Sequence changes in a minibinder against a DUF86 domain-containing protein

The target was a DUF86 domain-containing protein from Faecalibacillus intestinalis.

Target sequence: MKKIINDDKVLYKMVEYIKDVKEYTFDCNKEEFLEDKKTQDATVKKIELLGEMVSRLSDGFKLEHNEIQWREIKGLRNVAVHQYDSVSMEDIWDMVQEDVPTLNSALCKILEQEYEYDMRECK

Starting binder sequence: NPPVISLLGFFIQLKKLMKGFLKEVSDEITSEEKEARIKEVTNNVMQQAADKAEAKTVDPELEIISEEDAEEILEEVLELFKSEVRKALQ

Backbone model:
């Protein structure tokens, strides 16, 4: 059975997950994050969901937007499985501070420019 | 049995090494044109790293590779990255 793929809706969902990550971590520093198990678990879950969305994007879309590291992002779907052996919570914090905002900017730009979404509050 | 690393962990480690090198040459990144070239090099190297690491995956569902393969790929792609960045800075 062949699904109809709506890449813009997948992107928008990814932006929503990123917004949740920002909301969870907005008011804590690194030391607070490393001591806050609830925030860690919530953040890891949203990062996992973010990675799972990559497989719902069409191959053509990912090829057209190869400036985004889709294969790296897809790996995030396994973050919960690996957070205790090859990915540290410090790595997660660093990702939240740098990689996640960079991805967010790229996704919002695509949604605005190619799909005419109102992304004025994308931060 | 053999020690493994996730592809996610592999990419995190590679990016740390690449950032470290870019910090070493940061004084040479003197224009937006050089920044754009380095971004293109970075993107290309990440794609090659993904190709190599995915070819060595021992469990495609969990996306893990042996530590030995990961170390070999990291050395190879980091040398490529350094070489390509130096070319981009000329």
């Amino acid at each position: 059975m062949k699904k109809i793929i709506n890449d813009d809706k997948v992107l928008y969902k990814m932006v929503e997950y990123i917004k949740d990550v920002k909301e969870y971590t907005f008011d804590c520093n690194k030391e607070e994050f490393l001591e806050d198990k609830k925030t860690q678990d919530a953040t890891v879950k949203k990062i996992e969901l973010l990675g799972e969305m990559v497989s719902r994007l069409s191959d053509g879309f990912k090829l057209e937007h190869n400036e985004i590291q889709w294969r790296e992002i897809k790996g995030l779907r396994n973050v919960a499985v690996h957070q205790y052996d090859s990915v540290s919570m410090e790595d997660i914090w660093d990702m939240v501070q740098e990689d996640v905002p960079t991805l967010n900017s790229a996704l919002c730009k695509i949604l605005e420019q190619e799909y005419e979404y109102d992304m004025r509050e994308c931060k | 049995n053999p020690p493994v690393i996730s592809l996610l962990g592999f990419f995190i480690q590679l990016k740390k090494l690449m950032k470290g090198f870019l910090k070493e040459v940061s004084d040479e990144i003197t224009s937006e044109e050089k920044e754009a070239r380095i971004k293109e090099v970075t993107n290309n190297v990440m794609q090659q790293a993904a190709d190599k690491a995915e070819a060595k995956t021992v469990d495609p569902e969990l996306e893990i590779i042996s530590e030995e393969d990961a170390e070999e790929i990291l050395e190879e792609v980091l040398e490529l990255f350094k070489s390509e960045v130096r070319k981009a800075l000329q």

All structures and binding outcomes below were computational predictions, and none was measured at the bench.

1. The change p.Leu8Phe replaced a leucine in the binder's first helix that rested against target Gly75, Leu76, Val79 and Val87. The variant ranked lower than the starting sequence and was dropped. Phe8 kept those neighbors and reached target Met95, but binder Ser6 lost target His82 and Ser86, and binder Asn43 lost a hydrogen bond. The ring may have been too bulky for this hydrophobic patch.

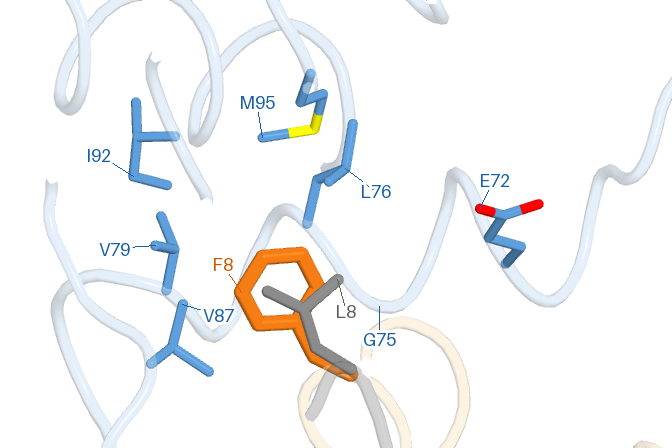
The p.Leu8Phe change near target Gly75, Leu76, Val79, Val87 and Met95, with the old side chain gray, the new one orange and target residues blue. The close-ups each come from a single predicted structure, whose polar contacts are dashed; the description keeps to bonds found in a majority of the models.

2. In the second helix, p.Glu54Asp shortened an acid that lay against target Arg71 and formed a salt bridge with it. This was predicted to be beneficial, and the variant became the parent sequence. Asp54 kept both interactions, and binder Glu63 gained its own salt bridge to Arg71, although binder Asn43 and Gln47 lost hydrogen bonds. The shorter side chain perhaps held the arginine where both acids could reach it.

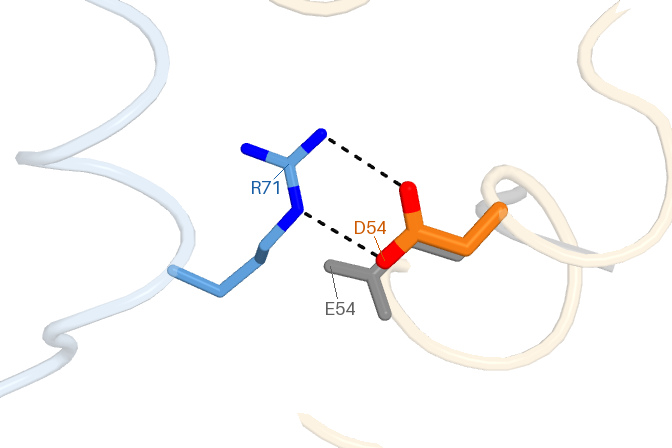
The p.Glu54Asp change beside target Arg71.

3. The pair p.Leu7Trp/p.Leu62Pro altered a first-helix leucine that grazed target Arg71 and a loop leucine whose backbone hydrogen-bonded to target His82. It was predicted to bind worse, so the parent sequence stayed. Trp7 settled against Arg71, but the His82 bond disappeared, as did the bond from binder Ser6 to target Ser86. Proline restricts the backbone and lacks an amide hydrogen, which could have disturbed the loop, though either change might have been responsible.

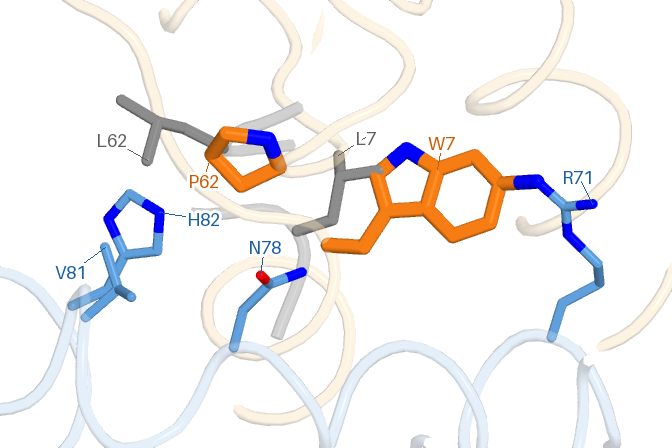
The p.Leu7Trp/p.Leu62Pro changes with target Arg71, Asn78, Val81 and His82.

4. Before p.Lys16Glu/p.Asn43Gln, Lys16 in the first helix formed a salt bridge with target Asp91, and Asn43 in the second hydrogen-bonded to target Gln69. The variant ranked far lower and was discarded. Glu16 put a negative charge near Asp91, while Gln43 bonded to the backbone of target Glu67 instead of to Gln69. Repulsion in place of attraction was a plausible cause, but the two changes were not separated.

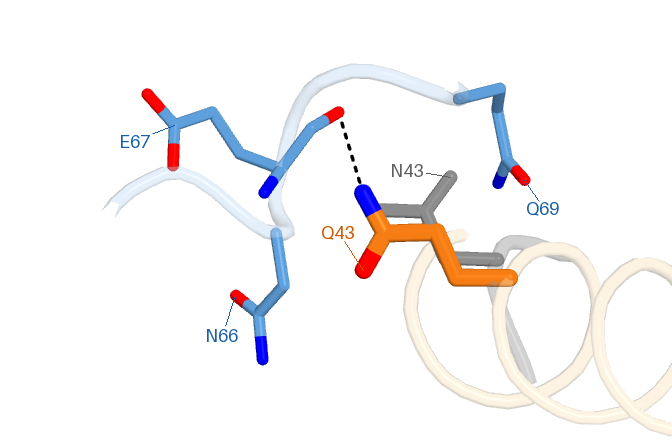
The p.Asn43Gln change with target Asn66, Glu67 and Gln69.

5. The variant p.Lys16Ala/p.Glu61Tyr replaced the same partner of target Asp91, along with a loop glutamate that only brushed target Asn78. Predicted binding was much worse, and neither change was kept. Ala16 had no stable contact with the target, and Tyr61 remained peripheral. Both variants lacking the Lys16 salt bridge had now fallen steeply, which suggested that it mattered, although each carried a second change.

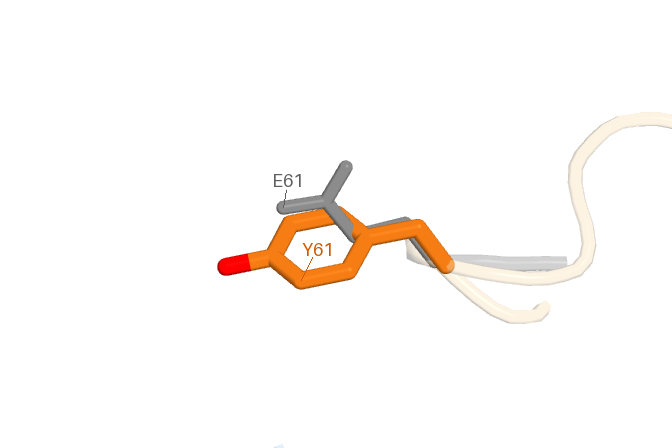
The p.Glu61Tyr change, with no target residue near enough to be drawn.

6. With p.Met46Lys, a positive charge replaced a second-helix methionine in marginal contact with target Gln69 and Glu72. The change was predicted to be neutral and was not adopted. Lys46 lay against both residues and formed a salt bridge with Glu72. Binder Lys15, however, lost its own bridge to Glu72, so one lysine seemed merely to have taken over from another.

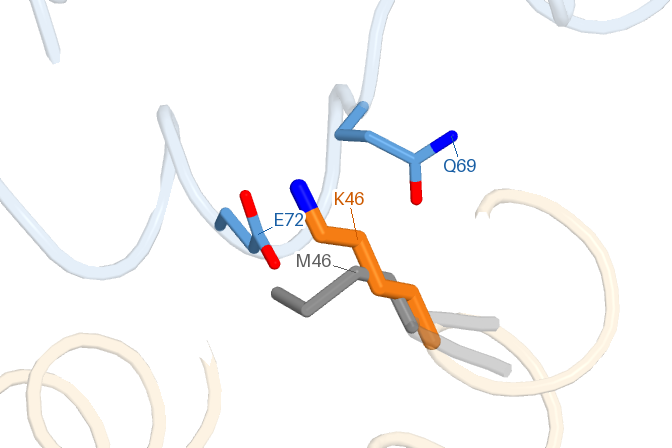
The p.Met46Lys change beside target Gln69 and Glu72.

7. Ile12, in the first helix, sat against target Val87 and Asp91 before p.Ile12Thr. This variant ranked lower than the parent sequence, which was retained. Thr12 still touched Asp91 but no longer Val87. Threonine is branched like isoleucine but smaller and polar, so the lost hydrophobic contact was the likely cost.

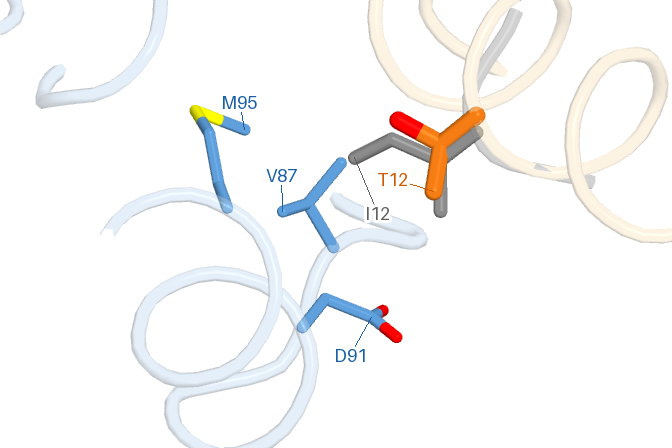
The p.Ile12Thr change with target Val87, Asp91 and Met95.

8. At the same position, p.Ile12Ala left only a methyl group where isoleucine had met target Val87 and Asp91. It was predicted to be strongly deleterious and was set aside. Ala12 held neither contact, and a new backbone hydrogen bond from binder Asn43 to target Gln69 did not compensate. The order of isoleucine, threonine and alanine suggested that this site needed enough nonpolar bulk to reach the target.

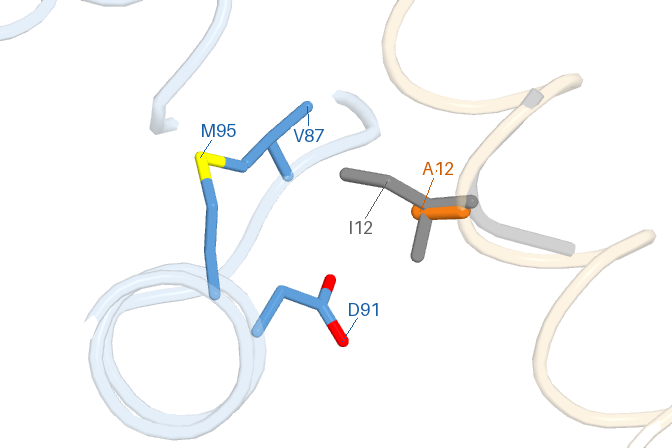
The p.Ile12Ala change with target Val87, Asp91 and Met95.

9. The change p.Glu61Thr removed the charge from the loop residue that skimmed target Asn78. The ranking was essentially unchanged, and so the parent sequence stood. Thr61 made equally little contact, consistent with a side chain at the margin of the interface.

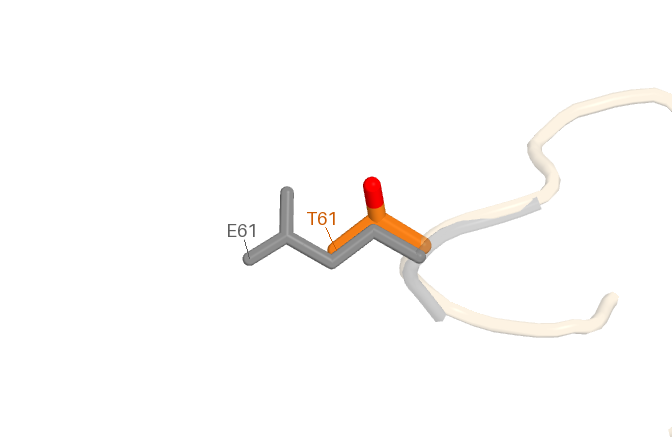
The p.Glu61Thr change, with no target residue close enough to show.

10. Next, p.Glu61Lys reversed the charge of that residue at the fringe of target Asn78. It was predicted to bind about as well as the parent sequence and was not carried forward. Lys61 also hardly met Asn78. This tolerance pointed toward the loss of Lys16 as the main problem in variant 5, although tyrosine at position 61 was never tested alone.

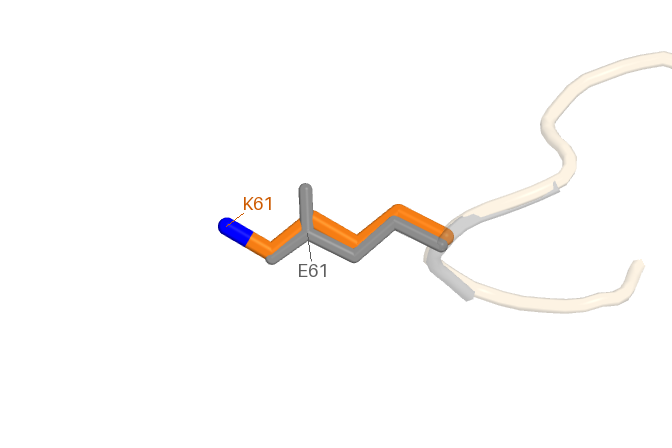
The p.Glu61Lys change, with no target residue in drawing range.

11. The single change p.Leu7Phe put an aromatic ring where leucine had lightly touched target Arg71. It was predicted to be deleterious, and Leu7 was kept. Phe7 made fuller contact with Arg71, as Trp7 had in variant 3, and no other interaction was lost. The contacts did not explain the drop, though a large ring might have crowded an arginine already engaged by binder Asp54 and Glu63.

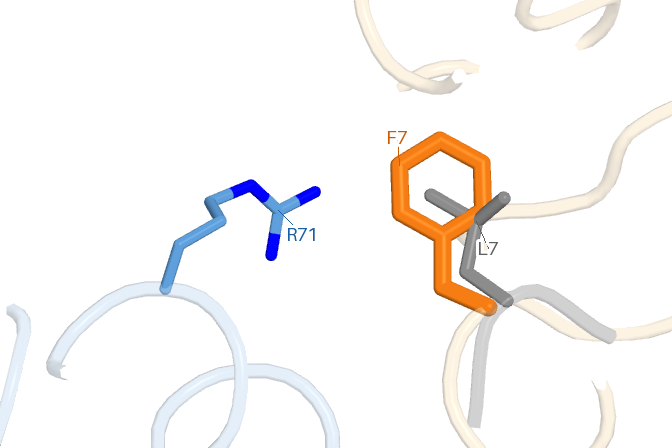
The p.Leu7Phe change beside target Arg71.

12. In the second helix, p.Gln47His replaced a glutamine that made only glancing contact with target Gln69 in the parent sequence. The variant ranked higher and became the new parent sequence. His47 lay against target Asn66 and hydrogen-bonded to its backbone. Binder Asn43 regained its bond to that backbone and added one to Gln69, while the backbone of binder Glu61 bonded to target Asn78. The compact polar ring probably helped seat the helix against the target loop holding Asn66 and Gln69.

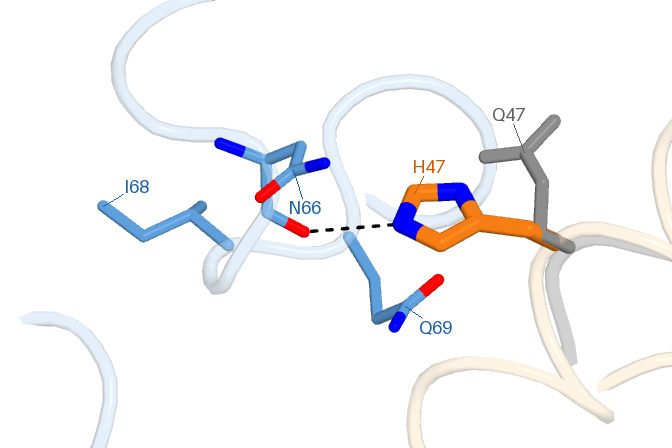
The p.Gln47His change with target Asn66, Ile68 and Gln69.

13. The change p.Leu8Lys introduced a charge where leucine contacted target Leu76, Val79 and Val87. The variant was predicted to bind far worse and was rejected. Lys8 touched target Gly75, Leu76 and Val79 but not Val87, and binder Ser6 switched its hydrogen bond from target Ser86 to Asp85. Binder Asn43 and Glu61 each lost a backbone hydrogen bond. Placing a long, charged side chain among nonpolar residues was probably costly.

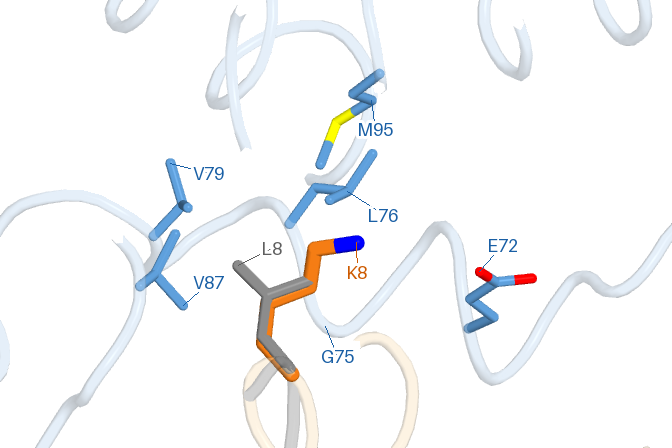
The p.Leu8Lys change with target Gly75, Leu76, Val79 and Val87.

14. In the binder's third helix, p.Val77Met replaced a valine with no persistent target contact. The predicted effect was neutral, leaving the parent sequence in place. Met77 did not engage the target either, which presumably explained the indifference.

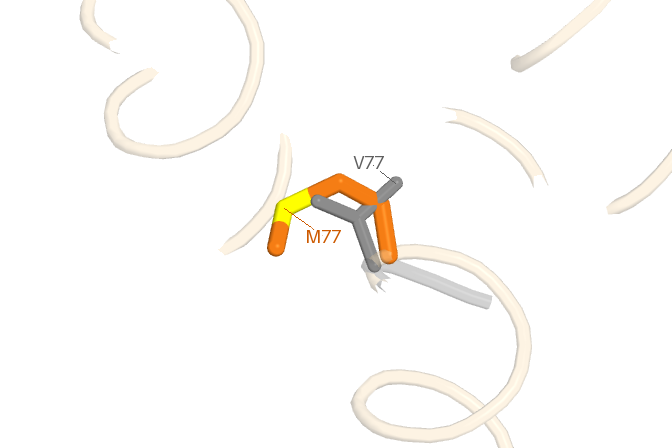
The p.Val77Met change, with no target residue near enough to appear.

15. Before p.Glu63Phe, this loop glutamate formed salt bridges with target Arg71 and Arg77 and a hydrogen bond with target Asn78. The variant ranked far below the parent sequence and went no further. Phe63 leaned on Arg71 but made none of those polar interactions. The backbone bonds from binder Glu61 to Asn78 and from binder Leu62 to target His82 also vanished, suggesting that the acid had anchored the loop to this basic patch.

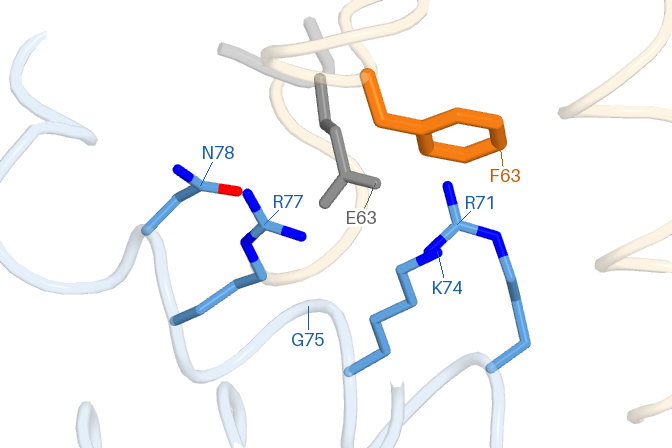
The p.Glu63Phe change with target Arg71, Lys74, Arg77 and Asn78.

16. One residue along the loop, p.Leu62His replaced the leucine whose backbone bonded to target His82. The variant ranked about level with the parent sequence and was not taken up. His62 preserved that bond, although binder Glu61 lost its bond to target Asn78. An interaction made through the main chain could plausibly survive such a change of side chain.

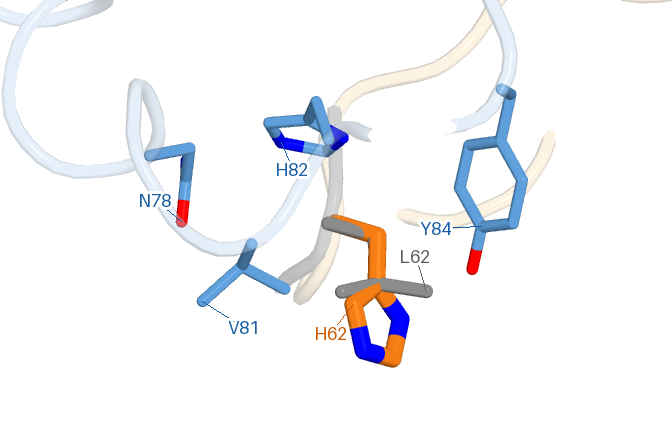
The p.Leu62His change with target Asn78, Val81, His82 and Tyr84.

17. The combination p.Leu62His/p.Glu63Ser altered both the residue bonded to target His82 and the acid that engaged target Arg71, Arg77 and Asn78. It was predicted to bind worse, and the parent sequence remained. Ser63 offered only a hydrogen bond to Arg71, and His62 lost His82. Binder Val4 and Ile64 gained contact with target Tyr84, but this did not rescue the variant. Since p.Leu62His alone was neutral, losing the acid was the likely cause.

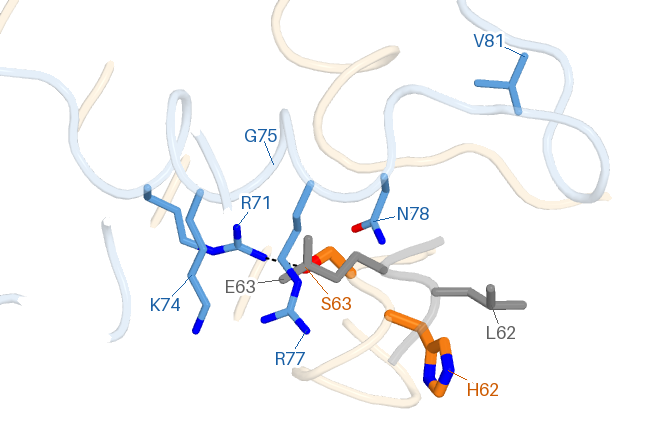
The p.Leu62His/p.Glu63Ser changes with target Arg71, Lys74, Arg77 and Asn78.

18. In p.Ile12Thr/p.Asn43Ala, the old isoleucine touched target Val87 and Asp91, while the old asparagine touched target Glu67 and hydrogen-bonded to Gln69 and the Asn66 backbone. The pair was predicted to be deleterious and was abandoned. Thr12 again lost Val87, Ala43 scarcely reached Gln69, and binder His47 no longer lay against Asn66. Because p.Ile12Thr had already ranked lower alone, the cost of removing Asn43 remained uncertain.

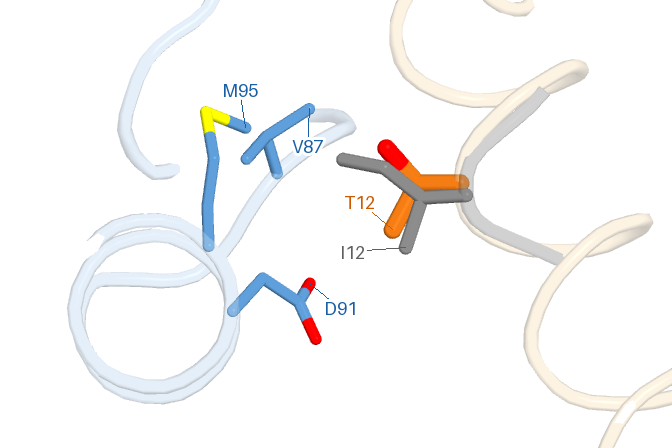
The p.Ile12Thr change with target Val87, Asp91 and Met95.

19. The variant p.Leu8Ala/p.Ile64Thr shrank the leucine resting on target Leu76, Val79 and Val87 and replaced a second-strand isoleucine that grazed target His82. It ranked higher, and both changes were kept. Ala8 touched only Val79, while Thr64 and binder Val4 met target Tyr84, and binder Ser6 and Leu62 let go of His82. A smaller residue at position 8 may have let the binder settle differently, but neither change was tested alone. Contact with Tyr84 was not a sufficient explanation, since it had also appeared in lower-ranked variants.

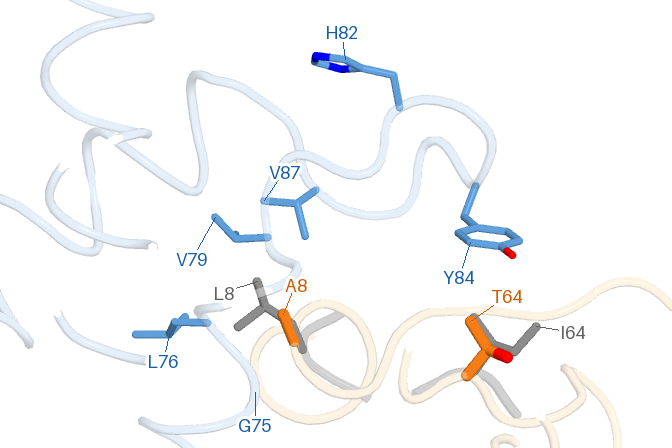
The p.Leu8Ala/p.Ile64Thr changes with target Leu76, Val79, His82, Tyr84 and Val87.

Variant 19 was the best design overall. It carried p.Leu8Ala/p.Gln47His/p.Glu54Asp/p.Ile64Thr, ranked far higher than the starting sequence and had a confidently predicted interface.

Final binder sequence: NPPVISLAGFFIQLKKLMKGFLKEVSDEITSEEKEARIKEVTNNVMHQAADKADAKTVDPELETISEEDAEEILEEVLELFKSEVRKALQ

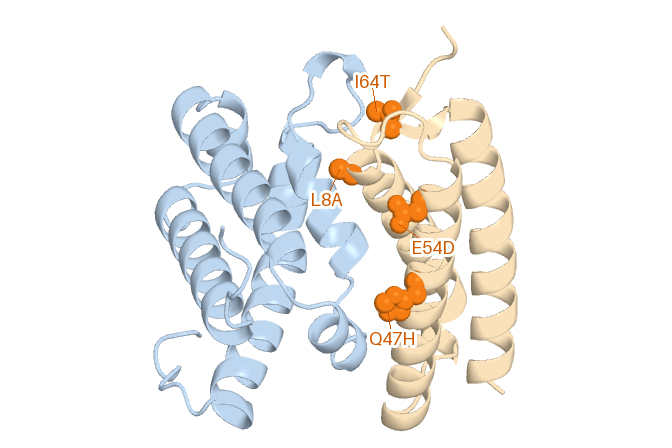
The whole final complex, with the target pale blue, the binder pale orange and side chains that differ from the start shown as orange spheres.

Taken together, the predictions favored a binder that matched the target's separate charged patches. On the basic side, they favored a short acid at binder position 54 against target Arg71, and Glu63 bridging target Arg71 and Arg77. On the acidic side, they favored keeping binder Lys16 opposite target Asp91, on the evidence of paired changes. Binder Lys15 and Lys19, never varied, formed further salt bridges, the first with target Glu72 and Asp99 and the second with Glu98.

Among uncharged contacts, the predictions favored the nonpolar bulk of binder Ile12 against target Val87, and binder His47 beside Asn43 to hydrogen-bond with the target's Asn66 to Gln69 loop. Binder position 8 suited a small or aliphatic side chain near target Val79, with alanine supported only alongside Thr64. Positions 46, 61 and 77, and histidine at 62, offered tolerance but no predicted gain. The changes to avoid were aromatic rings at position 7, phenylalanine or lysine at 8, smaller residues at 12, and loss of the charge at 16 or 63.